# Reshaping an antibody against a DUF1801 protein

The target is a DUF1801 domain-containing protein from a Verrucomicrobiota bacterium: MNRDFESIFASLREILRRHSKNLTVTEDTPTRYTLNGGKHPTHKTPVDIAWIHIGKNYVSFHHMGVYGCERLRESLSPALKARMQGESCFNFKKPDEALFKELDQMTVHGFAAFRKAGHL

The starting binder is an antibody Fv: VH: EVQLVESGGGLVQPGGSLRLSCAASGFTFSYPPTHWVRQAPGKGLEWVAYISHDGSYTYYADSVKGRFTISADTSKNTAYLQMNSLRAEDTAVYYCARNLEDSDGRFNIFAYWGQGTLVTVSS VL: DIQMTQSPSSLSASVGDRVTITCRASQSIFVIVAWYQQKPGKAPKLLIYSNSTLYSGVPSRFSGSRSGTDFTLTISSLQPEDFATYYCQQSDGGYSVTFGQGTKVEIK

Here is the predicted structure of the unmutated complex.
């Protein structure tokens, strides 16, 4: 296990944990952390809305509220956008406190956008 | 190098049974879920079935539910598709596919495909 | 179930042309798209995943994008080896997937 990956995971997990009010933690392992509670248009049960995964090459942070909000994605710093894969995933190989602070603010705004749109 | 090899295809009469195998090798990080995807001659791709890496979850397309059973032998890194009560519309090339090895498993991304095995259901 | 409508069903193009293939999903949130290339007698090959991420070894002339419920595969300058059938595939966080109907790209 890359020691940077463990440190990245701990920081990202704390971001999601701080914003988990009224959400369900459905995975909480040394390598995975998942928040569930999204309202899917066609699924009967709640869906995952944010998660963190230690992969082979990086630690991934996923946020579906960011996927659903183009304005939020466009507002991200160039440095954070450089870590983005697709439209909802951010990949990290090294700790970066400034990017993690921005990611924390993004997480709040992403959940707020989802609640406003009726997906939380 | 990652490889998937299907076997077990052939000619079978309607109402008959056939068992397909998907042997996997070369995965080094994780054992992603296995899917079966079929393609009728001259037609598009159709998803058939899913099994999680440890065999604890299975899911089927409505067109095969109750007739097909997916299973896995993790000690052999092999998945199986038992096909019963076969119909003419089951005639297809059957591919096994696996998700990208370094994915989080939430979204299905078929990075690895076998060569396919032909199943022909004909009187 | 998420429906995927792929268009066009076929197209004719010349080497060097810019080619655009579109899939429309019946809804846009929680839907992630991958694109595959398939040549006759061969298994599909992954080109693009997560809407826009280029799979390892795929030439940079291939790109993917999303606008709302419209997902697009673009080949910026068509090469002889690109004459094939292309499929989009949605994944919505469930166990199953849905493929588009396919687009056959032929020599003009």
């Amino acid at each position: 296990m890359n020691r940077d990956f463990e440190s990245i995971f701990a920081s990202l997990r704390e971001i999601l944990r701080r914003h988990s009010k009224n959400l369900t933690v459905t995975e909480d392992t040394p390598t995975r952390y998942t928040l569930n509670g999204g309202k899917h248009p066609t699924h009967k049960t709640p869906v995952d809305i944010a998660w963190i995964h230690i992969g082979k090459n990086y630690v991934s942070f996923h946020h579906m509220g960011v996927y659903g909000c183009e304005r939020l994605r466009e507002s991200l710093s160039p440095a954070l956008k450089a870590r983005m894969q697709g439209e909802s995933c951010f990949n990290f190989k090294k700790p970066d406190e400034a990017l993690f602070k921005e990611l924390d603010q993004m997480t709040v705004h992403g959940f707020a956008a989802f609640r406003k749109a009726g997906h939380l | 190098e990652v490889q998937l090899v299907e076997s077990g295809g052939g000619l079978v009469q309607p109402g008959g049974s056939l068992r397909l195998s998907c042997a996997a090798s070369g995965f080094t990080f994780s054992y992603p879920p296995t899917h079966w995807v079929r393609q009728a001659p001259g037609k598009g791709l159709e998803w058939v079935a899913y099994i999680s890496h440890d065999g604890s979850y299975t899911y089927y397309a409505d067109s095969v539910k109750g007739r097909f059973t997916i299973s896995a032998d993790t000690s052999k890194n092999t998945a199986y598709l038992q096909m019963n009560s076969l119909r003419a519309e089951d005639t297809a090339v059957y591919y096994c596919a696996r998700n990208l090895e370094d994915s989080d498993g939430r979204f299905n991304i078929f990075a690895y495909w076998g060569q396919g095995t032909l199943v022909t259901v004909s009187s | 179930d998420i429906q995927m409508t792929q268009s066009p069903s076929s197209l004719s193009a010349s080497v060097g042309d810019r080619v655009t293939i579109t899939c429309r999903a019946s809804q846009s949130i929680f839907v992630i798209v991958a694109w595959y290339q398939q040549k006759p007698g061969k298994a599909p090959k992954l080109l693009i995943y997560s809407n826009s991420t280029l799979y390892s070894g795929v030439p940079s002339r291939f790109s993917g994008s999303r606008s709302g419920t419209d997902f697009t595969l673009t080949i910026s300058s068509l090469q002889p080896e690109d004459f094939a059938t292309y499929y989009c595939q949605q994944s919505d966080g469930g166990y199953s997937v849905t493929f588009g109907q396919g687009t056959k790209v032929e020599i003009k």

The target site includes a strand surface bearing Glu27, Arg32, Thr34, Asp48 and Trp51, helical residues Met64, Tyr67 and Phe114, and loops around His40, Lys56 and Gln85.

Binder residues are marked HC (heavy chain) or LC (light chain), and unmarked residues belong to the target. Numbering runs sequentially along each chain. All structures here are computed, so every binding effect is a prediction, not a measurement. Each mutant is compared with the working design, the best so far.

## LC Ile29→Phe

What does an aromatic ring do in CDR-L1?

Result: The swap is predicted to be neutral and is not kept. The ring retains isoleucine's contacts with Pro41 and His119 and adds His40 and Phe114. However, LC Asn51 loses its hydrogen bond to Tyr67, which may offset the gain.

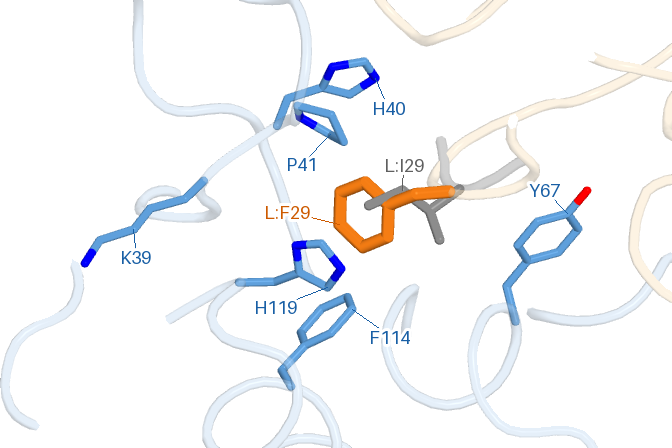
LC Ile29→Phe near His40, Pro41, Phe114 and His119, with the old side chain gray, the new one orange and target residues blue. Dashes in these pictures mark polar contacts in a single prediction; some don't hold up in repeat predictions, and the text doesn't count them.

## HC Arg106→Val

How does a short, nonpolar side chain fare in CDR-H3?

Result: It ranks far worse. Arginine forms salt bridges with Glu27 and Asp48, hydrogen-bonds to Thr34 and lies against Trp51. The mutant cannot be placed reliably, so its contacts are unknown, but valine lacks both the charge and the reach for those polar interactions.

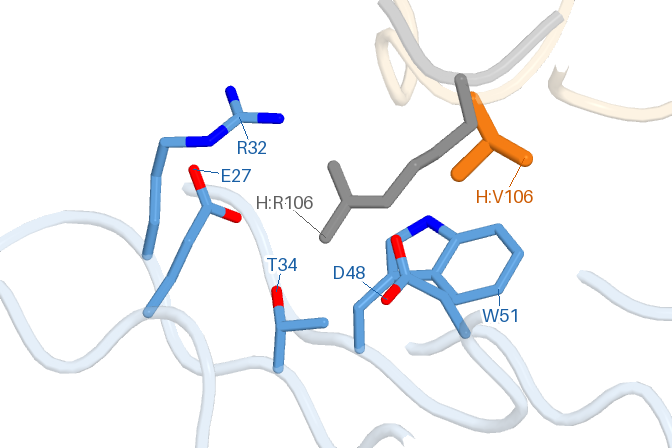
HC Arg106→Val laid onto the earlier design's pose, near Glu27, Asp48 and Trp51.

## LC Ile29→Leu + LC Ile32→Val

Do modest aliphatic changes in CDR-L1 matter?

Result: The pair ranks about the same and is set aside. LC Leu29 adds Phe114 to the Pro41 and His119 contacts, while LC Val32 rests against Tyr67 as isoleucine does. Similar chemistry seems to do a similar job.

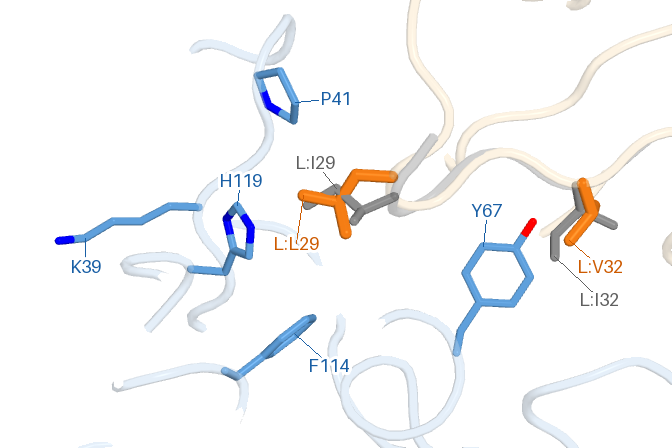
LC Ile29→Leu + LC Ile32→Val beside Pro41, Tyr67, Phe114 and His119.

## HC Arg106→Lys

What follows from exchanging one positive side chain for another?

Result: Predicted affinity increases, and this mutant becomes the working design. Lysine preserves the salt bridges to Glu27 and Asp48, the Thr34 hydrogen bond and the Trp51 contact. It also remains near the like-charged Arg32, so the contacts do not explain its advantage.

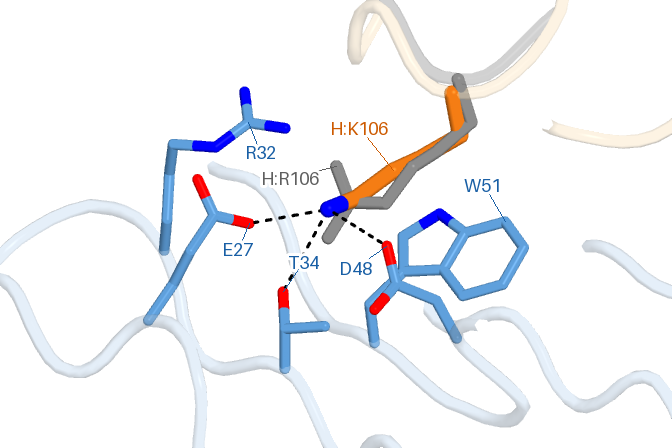
HC Arg106→Lys among Glu27, Arg32, Thr34, Asp48 and Trp51.

## LC Tyr49→Ala

What happens when a framework tyrosine that only grazes Gln85 is trimmed?

Result: The swap is predicted to be deleterious. Alanine makes no lasting target contact, and HC Asp102 loses its packing against Gly55 and Lys56. The tyrosine may help position CDR-H3.

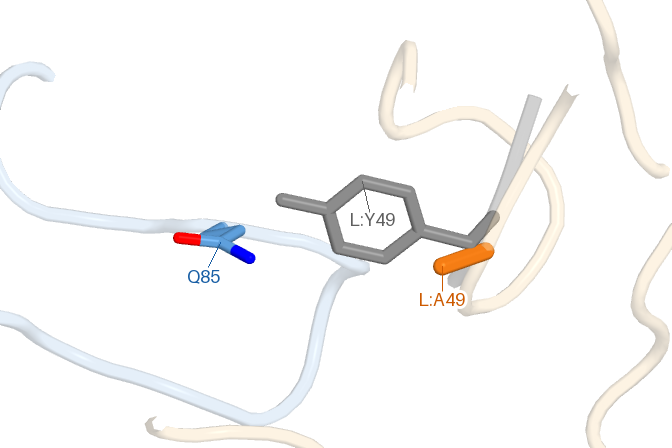
LC Tyr49→Ala beside Gln85.

## LC Ile29→Gly

And if this CDR-L1 position has no side chain?

Result: The mutant underperforms by a wide margin in silico. Packing against Phe114 and His119 gives way to a faint brush with Tyr67. Hydrogen bonds from LC Asp92 to His40 and HC Lys106 to Thr34 vanish, despite some new packing elsewhere. Since phenylalanine and leucine are tolerated, hydrophobic bulk seems to be what counts.

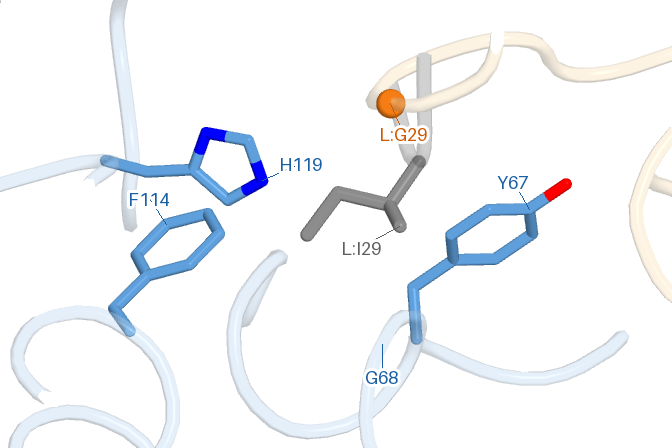
LC Ile29→Gly with Tyr67, Phe114 and His119.

## LC Tyr49→Ser

How does a small side chain with a hydroxyl compare with tyrosine?

Result: Predicted affinity decreases sharply. Serine has no stable target contact, and HC Asp102 loses both its Gly55 and Lys56 packing and its hydrogen bond to the Lys56 backbone. LC Phe30 gains His119, evidently too little to compensate. Both small replacements point to a supporting role for the ring.

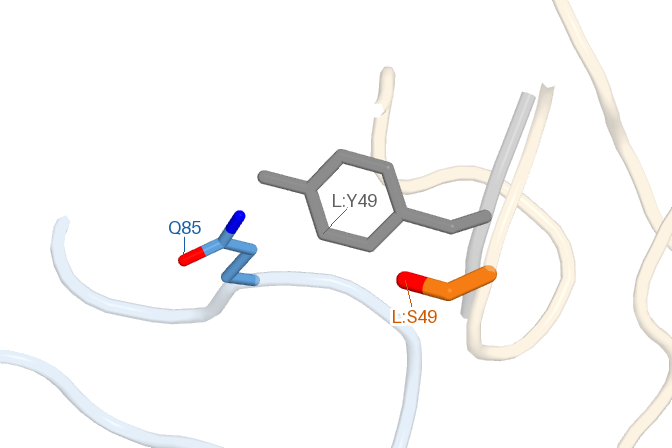
LC Tyr49→Ser beside Gln85.

## HC Phe107→Leu

What does going from aromatic to aliphatic do in CDR-H3?

Result: It ranks worse. Leucine still meets Trp51 and Met64 and adds Tyr67, but the binder shifts. LC Gln27 and LC Phe30 gain contacts while HC Asp102 lets go of Gly55 and Lys56. The flat ring may seat the loop better.

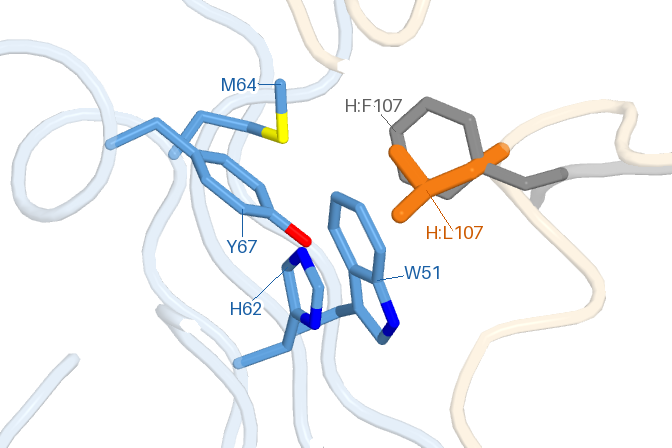
HC Phe107→Leu near Trp51, Met64 and Tyr67.

## LC Gly93→Ile

What comes of adding a branched side chain to CDR-L3?

Result: The mutant outperforms the working design in silico and replaces it. Glycine only skims His43, whereas isoleucine nestles against Val47, Asp48 and Trp51. Covering this largely nonpolar surface plausibly outweighs a lost hydrogen bond between LC Arg66 and Tyr67.

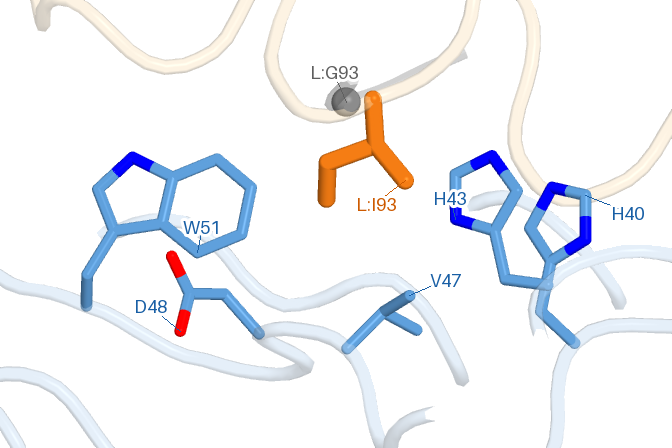
LC Gly93→Ile with His43, Val47, Asp48 and Trp51.

## LC Phe30→Leu

How does leucine compare with this CDR-L1 ring?

Result: Predicted affinity decreases. Phenylalanine spans Lys39, His40, Pro41, Val47 and Phe114. Leucine keeps His40 and Pro41 and touches Met64 but loses the rest, and the hydrogen bond from LC Asp92 to His43 disappears. This patch appears to suit a broad ring.

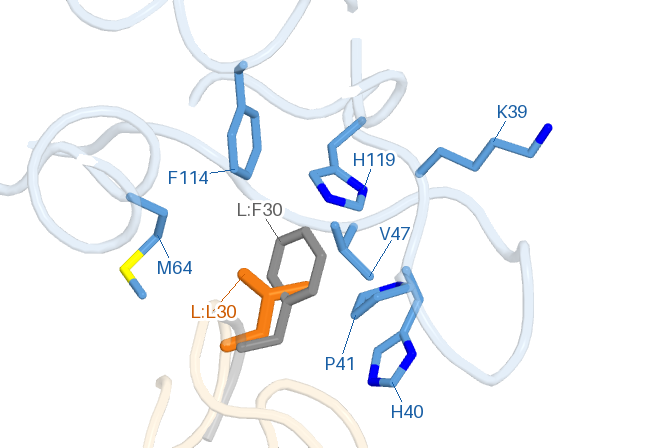
LC Phe30→Leu near Lys39, His40, Pro41, Val47, Met64 and Phe114.

## HC Lys106→Tyr + LC Val31→Ile

What about a polar ring in CDR-H3 together with a larger aliphatic residue in CDR-L1?

Result: The pair is predicted to be strongly deleterious. Tyrosine hydrogen-bonds to Glu27 and Thr34 and lies against Arg32, Asp48 and Trp51, but the salt bridges are gone. LC Ile31 retains the backbone hydrogen bond to Tyr67. Lost charge is the likelier cause, though the swaps are not tested separately.

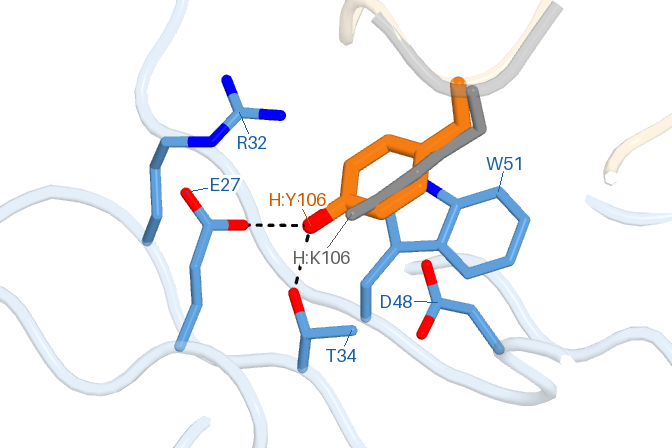
HC Lys106→Tyr among Glu27, Arg32, Thr34, Asp48 and Trp51.

## LC Gln27→Ile + LC Asp92→Tyr

How do more hydrophobic residues behave beside the His40 loop?

Result: The mutant ranks worse. LC Ile27 keeps glutamine's Pro41 contact but loses its hydrogen bond to His40. LC Tyr92 trades hydrogen bonds to His40 and His43 for one to the Asp48 backbone, plus packing against Trp51 and Met64. Meanwhile HC Phe107 loses Met64 and LC Ile93 loses Trp51, so tyrosine may merely displace its neighbors. Either swap could be responsible.

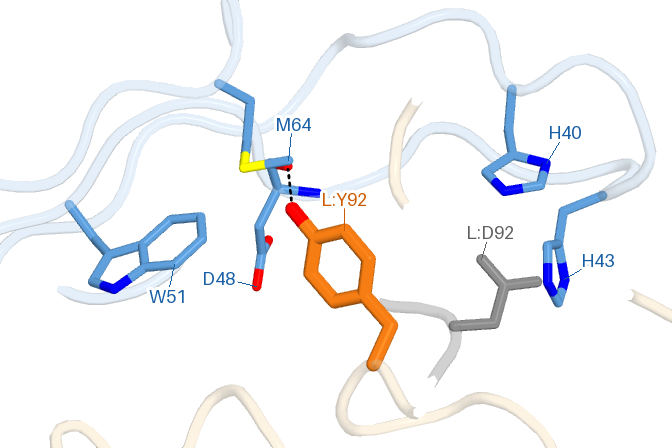
LC Asp92→Tyr with His40, His43, Asp48, Trp51 and Met64.

## LC Ser96→Thr

Does an extra methyl group in CDR-L3 register?

Result: Predicted affinity is essentially unchanged, and serine stays. Neither side chain makes sustained contact with the target.

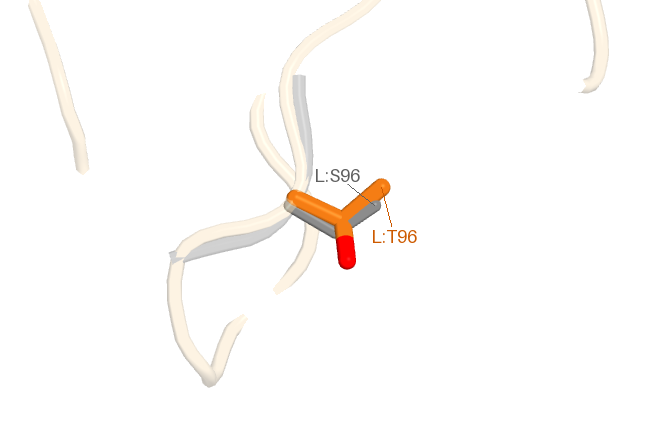
LC Ser96→Thr, with no target residue close enough to draw.

## LC Ser52→Asn + LC Thr53→Val

What do neighboring swaps in CDR-L2 bring?

Result: Together they are predicted to be beneficial, and both enter the working design. LC Asn52 lightly touches Glu87 as well as serine's neighbor Gly86. LC Val53 sits against Gln85, as threonine does. These small differences do not explain the gain, and neither swap can be credited alone.

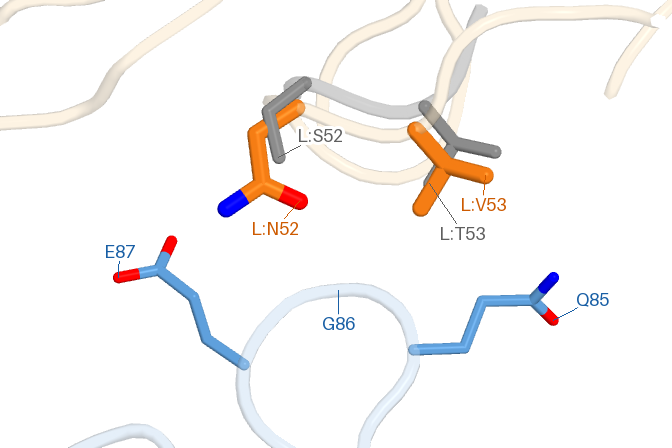
LC Ser52→Asn + LC Thr53→Val beside Gln85, Gly86 and Glu87.

## LC Ser96→Thr, with the new CDR-L2

How does this swap behave in the updated working design?

Result: It again ranks about the same and is left out. The position still has no persistent target contact.

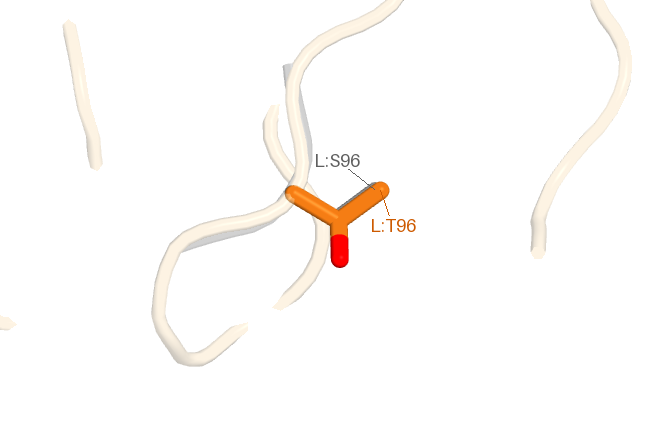
LC Ser96→Thr, with no target residue within drawing range.

## What this target wants

The best design carries HC Arg106→Lys + LC Ser52→Asn + LC Thr53→Val + LC Gly93→Ile. It ranks far better than the start, with a confidently modeled interface.

Its sequence is: VH: EVQLVESGGGLVQPGGSLRLSCAASGFTFSYPPTHWVRQAPGKGLEWVAYISHDGSYTYYADSVKGRFTISADTSKNTAYLQMNSLRAEDTAVYYCARNLEDSDGKFNIFAYWGQGTLVTVSS VL: DIQMTQSPSSLSASVGDRVTITCRASQSIFVIVAWYQQKPGKAPKLLIYSNNVLYSGVPSRFSGSRSGTDFTLTISSLQPEDFATYYCQQSDIGYSVTFGQGTKVEIK

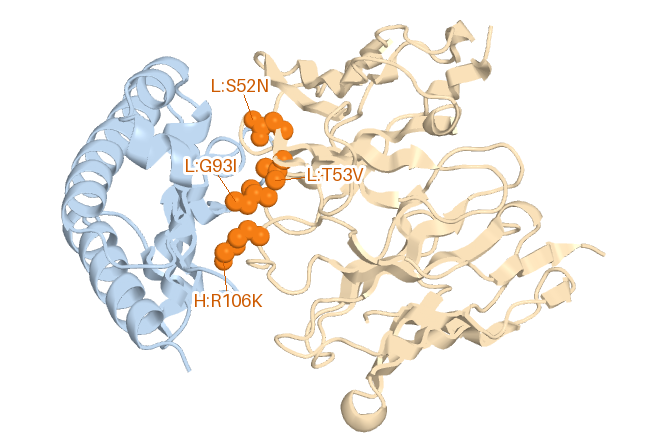
The final complex, with the target pale blue, the binder pale orange and the changed side chains as orange spheres.

The predictions favor a positive charge at HC 106, preferably lysine, facing Glu27 and Asp48. They favor hydrophobic cover around Trp51 from HC Phe107 and LC Ile93, a broad ring at LC 30, and nonpolar bulk at LC 29. LC Asn52 and LC Val53 are favored as a pair.

The modeled interface also rests on polar contacts: HC Asp102 with the Lys56 backbone, HC Asp104 with Trp51 and His62, LC Asp92 with His40 and His43, and LC Asn51 and LC Arg66 with Tyr67 and Glu87.

The predictions argue against neutralizing HC 106, replacing either phenylalanine with leucine, putting glycine at LC 29, or making LC 27 and LC 92 hydrophobic together. They also disfavor shrinking LC Tyr49, which hardly meets the target yet appears to support the loop that does.